The target is immunity protein 22 of a polymorphic toxin system from Bacillales.

Target sequence: MAIYYFLFEAIPHEDNPERKEYSGAFVNCWVNSSDVNFALKSATSYVNDQGWEIIDVDEQNIVNRERYEEDDELEESLDCFDQAVNLGISAIFYTWPYDD

Starting nanobody, numbered sequentially along the chain: EVQLAESGGGLVEPGGSLRLSCAASGRTISSLPLGWGRQAPGKQRELVATIFPNGVIYYVDSVKGRFTISRDNAKNTVYLQMNSLKPEDTAVYYCNAFLGISPGTYEPSWGQGTQVTVSS

Predicted complex (target, then binder):
């Protein structure tokens, strides 16, 4: 088992209420998995269940806790890493609105 | 509330270089993603580069290998080094910071923009 990190680009599903306000998002995702293909499938299912469709994978890595430890600026990333260890998956959404 | 102030734009010939700077004030943003977007006339704004707190960096495909984003947390400043500039890079460049709107969800706050013009 390892913790996989993904950086996704995603768009809201047609039936997602947030589709009216947001045209896209970066999604930072941490997944506890035995291999990268299973991790990607799990991450994709999770993001889809939130109402978003992944359109690109910009980054994927195995990460360890040491990457985040002892850096106060990485507290949220460390919390997400620990959440993935305990609960299987975590994510942060960085959304942007339609350009007016 | 955060204020973002861009500088360093200008007119440059194709193949040239420019370095954009963005000073942030109003709050500490060192733990938030910082980046740059751009908007060419008649087009939608696109995200160009983003540096996340964990050190992961996004670049739009059209600038990979030519642009480099960096941040100086001591100066609360983000930079965009633009090399090998092309006419299609002509746009207003906007600095952004992703600010939290609810737990685990962020959206960008944009600066006023700086014009970059690449012409022969």
């Amino acid at each position: 088992m390892a913790i996989y990190y993904f950086l996704f680009e995603a768009i809201p599903h047609e039936d997602n209420p947030e589709r009216k306000e947001y045209s896209g998002a970066f999604v930072n995702c941490w997944v506890n998995s035995s291999d990268v293909n299973f991790a990607l499938k799990s991450a994709t299912s999770y993001v889809n269940d939130q109402g978003w469709e992944i359109i690109d994978v910009d980054e994927q890595n195995i990460v360890n806790r040491e990457r985040y430890e002892e850096d106060d600026e990485l507290e949220e990333s460390l919390d997400c890493f620990d959440q993935a260890v305990n609960l299987g998956i975590s994510a942060i959404f960085y959304t942007w609105p339609y350009d007016d | 509330e955060v204020q973002l102030a861009e500088s360093g734009g200008g007119l440059v010939e194709p193949g040239g270089s420019l370095r954009l700077s963005c000073a942030a004030s109003g709050r500490t943003i060192s733990s938030l993603p910082l980046g740059w977007g751009r908007q060419a006339p008649g087009k939608q704004r696109e995200l160009v580069a983003t540096i996340f707190p964990n050190g992961v960096i996004y670049y739009v495909d059209s600038v990979k290998g030519r642009f480099t984003i960096s941040r100086d947390n001591a100066k609360n400043t983000v930079y965009l080094q633009m090399n090998s500039l092309k006419p299609e890079d002509t746009a207003v460049y906007y600095c952004n910071a992703f600010l939290g709107i609810s737990p685990g969800t962020y959206e960008p706050s944009w600066g006023q923009g700086t014009q970059v013009t690449v012409s022969s």

Every structure and every verdict on binding here comes from computation rather than experiment.

The first round introduces Phe52 to Asn into the starting nanobody, and predicted binding is greatly weakened. In CDR2, the phenylalanine rests against the target's Leu7, Phe26 and Tyr94, whereas the asparagine variant cannot be placed reliably. A small polar amide is probably a poor substitute for a ring on this hydrophobic patch, and the starting design remains the incumbent.

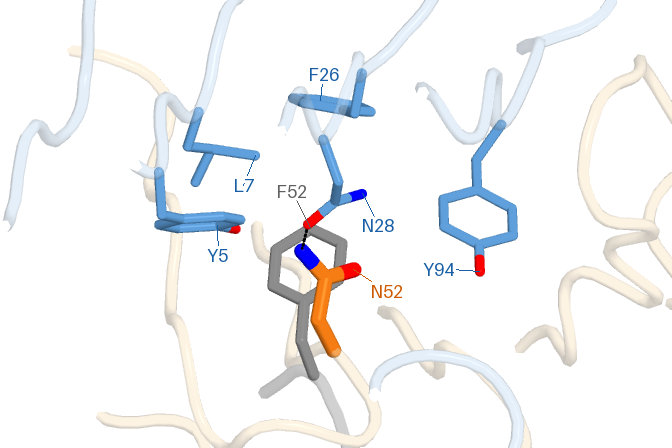
Phe52 to Asn, with the old side chain in gray, the new one in orange, and target residues Leu7, Phe26 and Tyr94 in blue. Throughout, dashed lines are the polar contacts of just the one model drawn; only those that persist from model to model count as bonds in the text.

One would expect the next variant, combining Ser30 to Ala with Gly104 to Arg, to bind much more tightly than the incumbent. In CDR1, Ala30 gives up a hydrogen bond to the target's Glu73 but still touches it. In CDR3, Arg104 keeps the backbone pairing with target Phe93, while its long side chain lies against Cys80 and Ile92 and hydrogen-bonds to Gln83. These additions suggest that arginine supplies the gain, although neither mutation is tested alone. Both are carried forward.

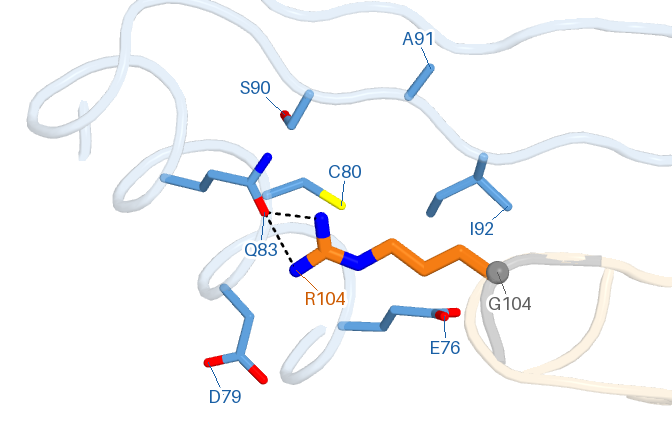
Gly104 to Arg, with target residues including Glu76, Cys80, Gln83 and Ile92.

After Asn54 to Arg, predicted binding deteriorates sharply. This CDR2 asparagine only grazes the target's Tyr5, Arg67, Tyr68 and Leu74, and the variant has no dependable binding mode. With so little contact to lose, the likelier problem is the added bulk, or a positive charge brought near target Arg67.

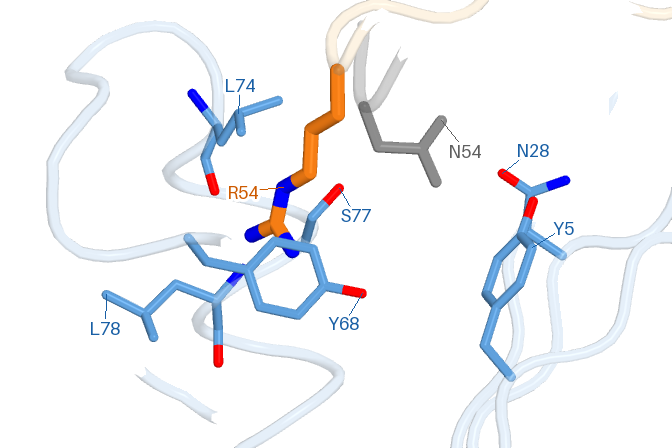
Asn54 to Arg, superimposed on the earlier design's pose, near target Tyr5, Tyr68 and Leu74.

Relative to the incumbent, Thr105 to Arg is predicted to favor complex formation. The CDR3 threonine hardly reaches target Phe93, but arginine forms a salt bridge with target Glu18 and leans on Thr95. Elsewhere, binder Phe98 gains contact with target Trp96, and binder Arg104 gains a backbone hydrogen bond to target Glu76. A long cationic side chain seems well suited to reaching the carboxylate, and Arg105 joins the incumbent.

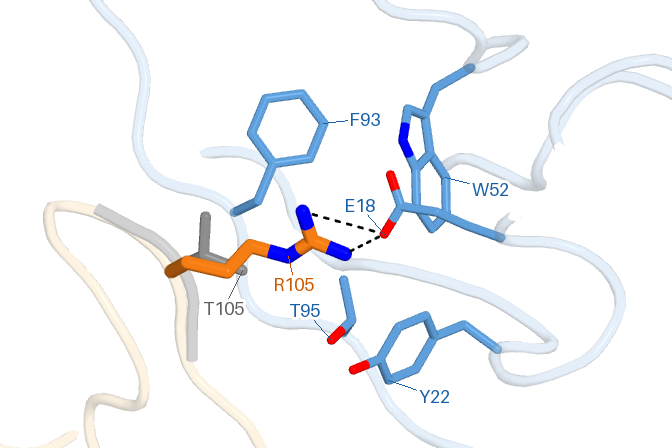
Thr105 to Arg, with target residues including Glu18, Phe93 and Thr95.

Under the paired mutations Pro33 to Asp and Pro53 to Met, predicted affinity drops steeply. In the incumbent, Pro33 of CDR1 sits against target Tyr94, and Pro53 of CDR2 brushes target Glu73 and Leu74. The variant yields no trustworthy complex. A carboxylate beside an aromatic ring could be costly, as could the loss of proline's rigidity in either loop, but the round cannot separate these effects.

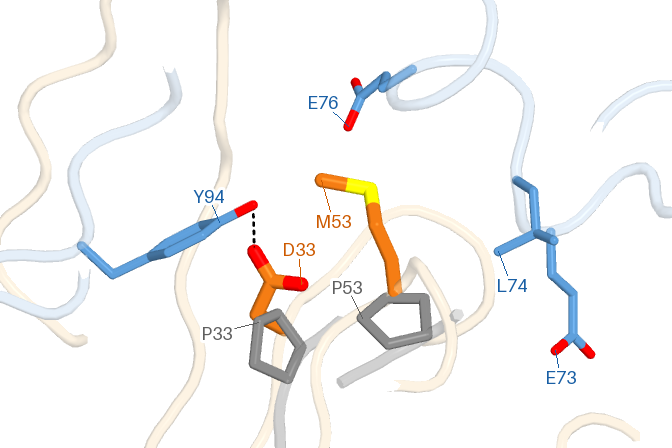
Pro33 to Asp and Pro53 to Met, with target Glu73, Leu74, Glu76 and Tyr94.

Phe52 to Met is likely, by the predictions, to be detrimental to binding. Methionine still meets the target's Leu7, Phe26 and Tyr94, but loses the contact with Asn28 that phenylalanine makes in the incumbent. A flexible hydrophobic chain apparently covers this patch less well than a flat ring, so Phe52 stays.

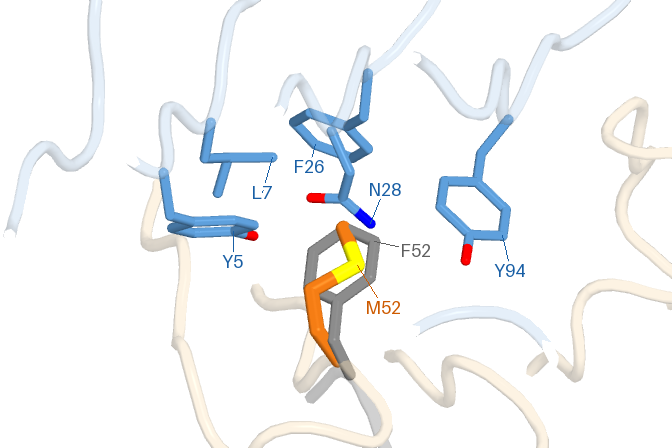
Phe52 to Met, among target Tyr5, Leu7, Phe26, Asn28 and Tyr94.

When Phe98 to Tyr and Glu107 to Pro are introduced together into CDR3, modelled binding is severely weakened. Phe98 nestles among the target's Phe26, Tyr94 and Trp96, while Glu107 touches and hydrogen-bonds to target Tyr22. No reliable arrangement emerges for the variant. The added hydroxyl may be hard to bury, or proline may cost the hydrogen bond and distort the loop; either mutation could be responsible.

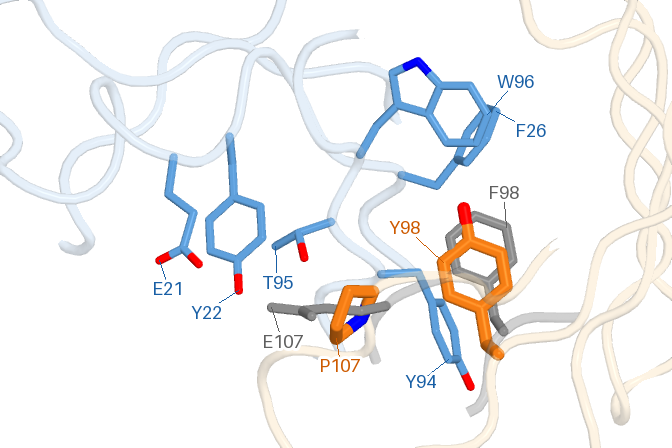
Phe98 to Tyr and Glu107 to Pro, with target residues including Tyr22, Phe26, Tyr94 and Trp96.

One would expect the Arg105 to Ala variant to bind far more weakly than the incumbent. The salt bridge to target Glu18 and the contact with Thr95 disappear, leaving only a faint touch on Phe93. A hydrogen bond gained between framework Gln39 and target Asp99 does not compensate, which supports the inference that arginine's reach and charge matter here.

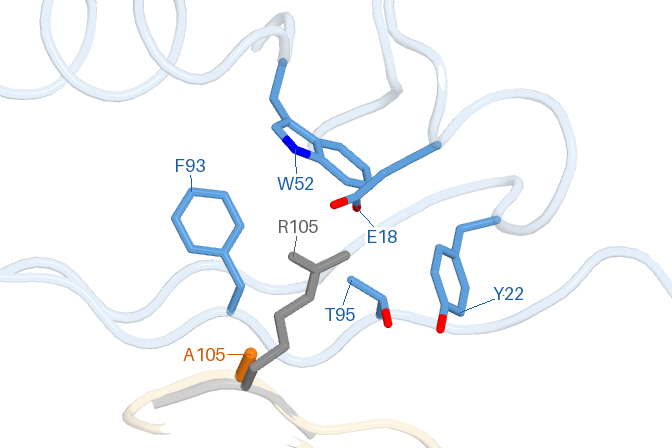
Arg105 to Ala, shown beside target Glu18, Tyr22, Phe93 and Thr95.

Computed binding deteriorates markedly after Tyr58 to Gly. This CDR2 tyrosine lies across the target's Glu9, Phe26 and Asp58, and without it the nanobody's placement becomes uncertain. Glycine removes the side chain and frees the backbone, and either change might account for the loss.

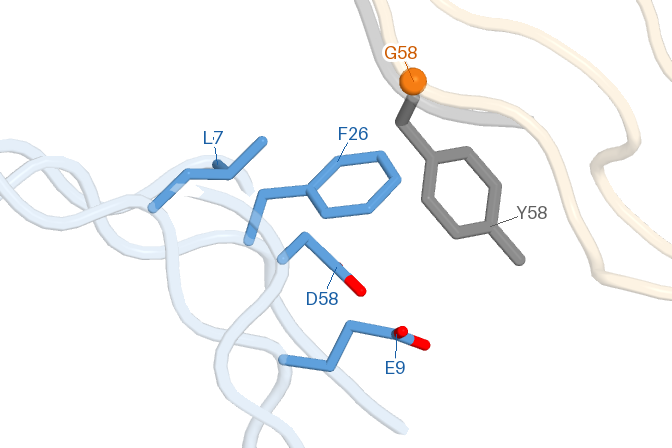
Tyr58 to Gly, overlaid on the earlier design's pose, with target Leu7, Glu9, Phe26 and Asp58.

Relative to the incumbent, Phe98 to Leu is predicted to strongly disfavor complex formation. Phenylalanine meets the rings of target Phe26, Tyr94 and Trp96, whereas the leucine variant finds no convincing fit. Hydrophobicity alone seems insufficient in this cluster, which probably needs the ring's size and flat face.

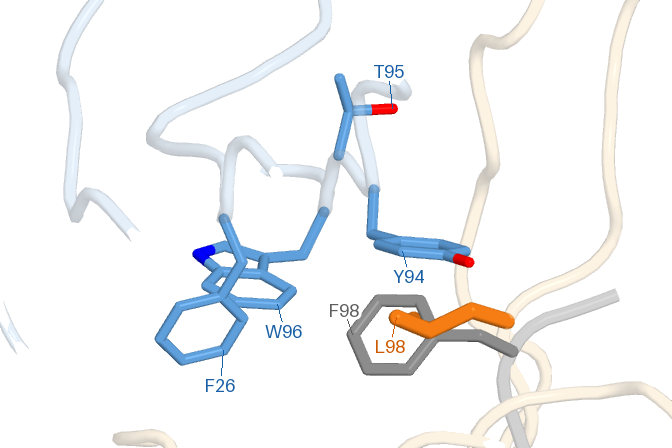
Phe98 to Leu, with target Phe26, Tyr94, Thr95 and Trp96.

Under Tyr58 to Ser, predicted affinity holds steady. Serine loses contact with target Glu9, but still touches Phe26 and now hydrogen-bonds to Asp58. The ring therefore appears dispensable, despite the glycine result, provided that a side chain still engages this surface. With no clear gain, the incumbent keeps its tyrosine.

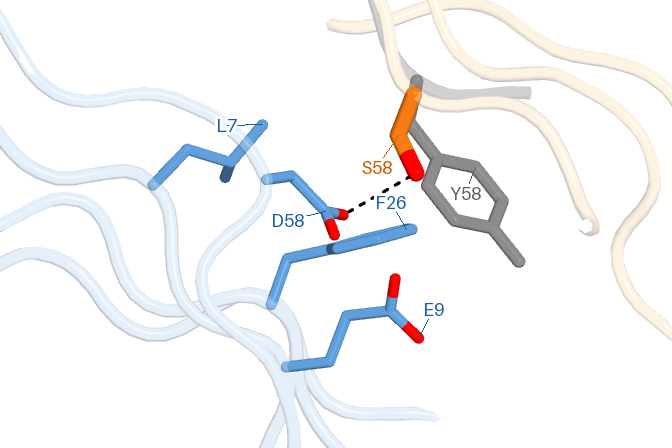
Tyr58 to Ser, facing target Leu7, Glu9, Phe26 and Asp58.

Pro33 to Met is expected to be neutral for binding. Methionine keeps the contact with target Tyr94 and extends to Phe26, but binder Thr50 loses touch with that same phenylalanine, and binder Phe98 with target Trp96. The gain and the losses may simply cancel, and Pro33 is retained.

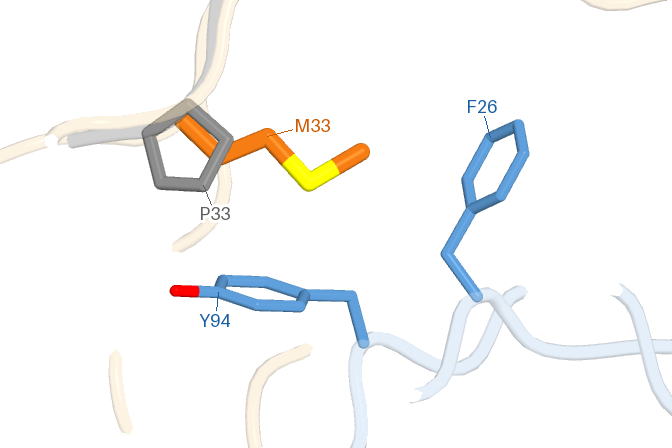
Pro33 to Met, beside target Phe26 and Tyr94.

When Tyr106 to Leu is introduced, predicted binding is much weaker. This CDR3 tyrosine hydrogen-bonds to target Glu76 and fits against Glu76, Ile92 and Tyr94, while its backbone pairs with the target strand at Phe93 and Thr95. The variant cannot be positioned with any certainty. Leucine lacks both ring and hydroxyl, which plausibly help hold the backbone pairing in register.

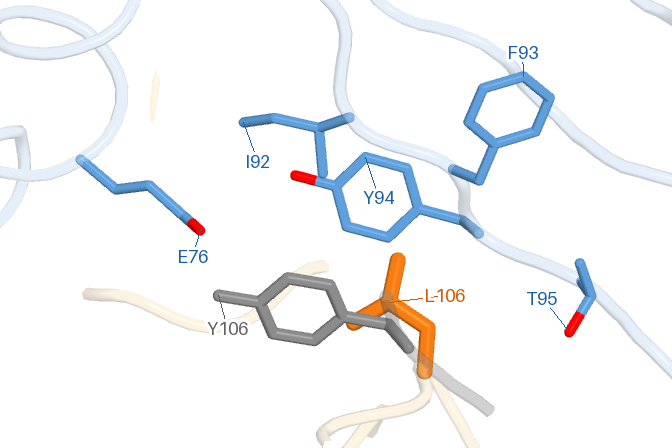
Tyr106 to Leu, placed on the earlier design's pose, with target Glu76 and Ile92 through Thr95.

One would expect the Asn54 to Asp variant to bind more tightly than the incumbent. Where asparagine only skims the target's Tyr5, Tyr68 and Leu74, aspartate forms a salt bridge with Arg67 and settles against Leu74. The two side chains are nearly the same size, so charge is the probable cause, consistent with arginine's poor showing here. Asp54 is carried forward.

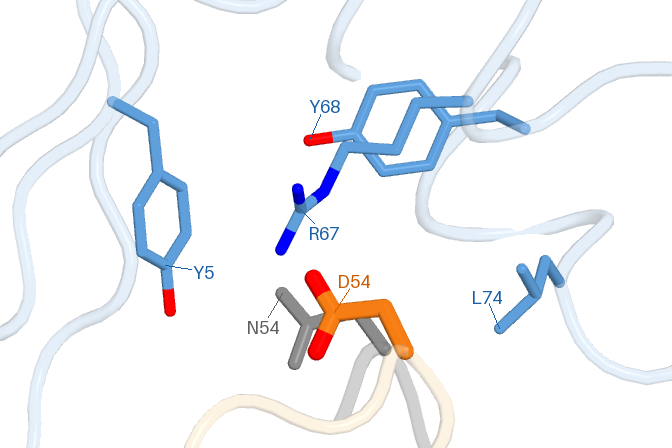
Asn54 to Asp, with target Tyr5, Arg67, Tyr68 and Leu74.

Modelled binding remains comparable after Tyr58 to Trp. The indole covers the same target residues, Glu9, Phe26 and Asp58, and adds a hydrogen bond to Glu9, while binder Val56 loses contact with target Glu59. This position seems to accommodate extra bulk without rewarding it, and the incumbent is unchanged.

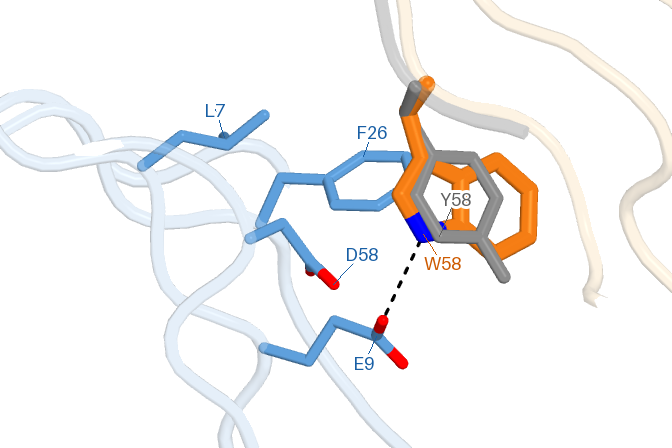
Tyr58 to Trp, with target Leu7, Glu9, Phe26 and Asp58.

Relative to the incumbent, Thr28 to Ser seems to leave predicted complex formation unaffected. Neither residue makes lasting contact with the target from this CDR1 position, so the lost methyl group presumably matters little. The mutation is not kept.

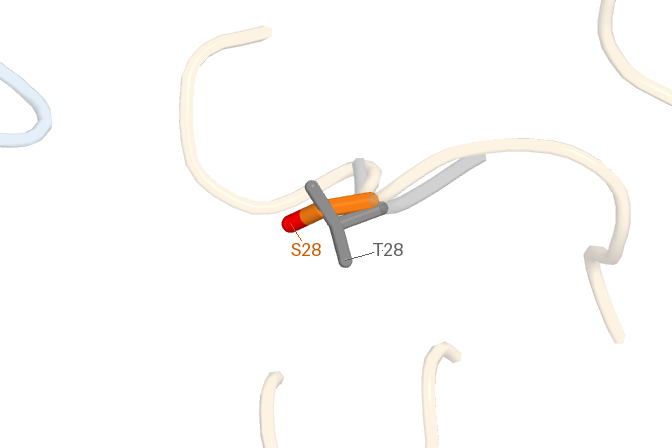
Thr28 to Ser, with no target residue near enough to be drawn.

Under Ser102 to Gly, computed affinity stays about level. Neither residue engages the target consistently from this point in CDR3. The backbone hydrogen bond between binder Arg104 and target Glu76 is lost at no evident cost, and the incumbent keeps Ser102.

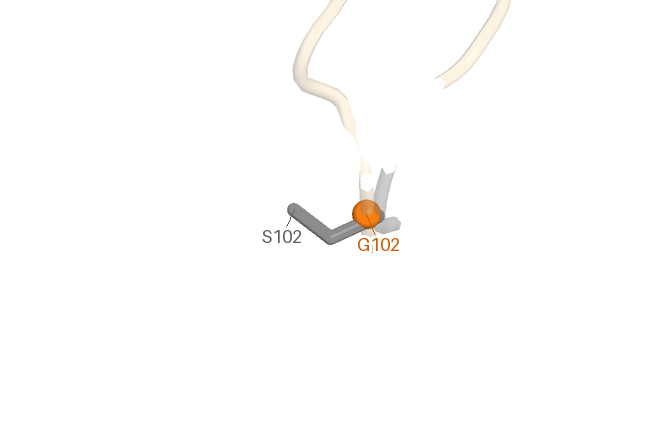
Ser102 to Gly, with no target residue within drawing distance.

The best design carries Ser30 to Ala, Asn54 to Asp, Gly104 to Arg and Thr105 to Arg. Its interface is modelled with confidence, and it is predicted to bind far better than the starting nanobody.

Final sequence: EVQLAESGGGLVEPGGSLRLSCAASGRTIASLPLGWGRQAPGKQRELVATIFPDGVIYYVDSVKGRFTISRDNAKNTVYLQMNSLKPEDTAVYYCNAFLGISPRRYEPSWGQGTQVTVSS

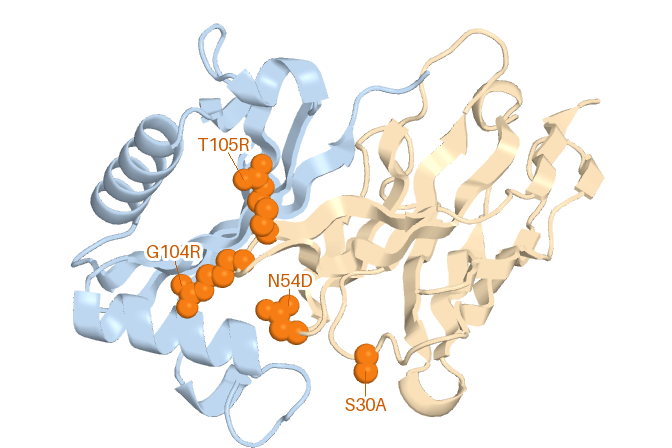
The final complex, with the target in pale blue, the nanobody in pale orange, and side chains that differ from the start as orange spheres.

The predictions favor a binder that meets this target's strands with aromatic rings. Binder Phe52 and Phe98 cover the patch around target Phe26 and Tyr94, while binder Tyr106 reaches target Glu76 from a stretch of CDR3 whose backbone pairs with target Phe93 and Thr95. Around this core, they favor charged side chains matched to their neighbors: Asp54 opposite target Arg67, Arg105 opposite target Glu18, and Arg104, introduced only together with Ala30, extending to target Cys80 and Gln83.

Binder position 58 accepts serine, tyrosine or tryptophan, position 33 tolerates methionine, and the small changes tried at 28 and 102 make little difference. The predictions argue against replacing the rings at 52, 98 or 106, even with aliphatic hydrophobic residues, and against arginine at 54, glycine at 58 or alanine at 105. They also disfavor Asp33 with Met53 and Tyr98 with Pro107, although each of these is judged only as a pair.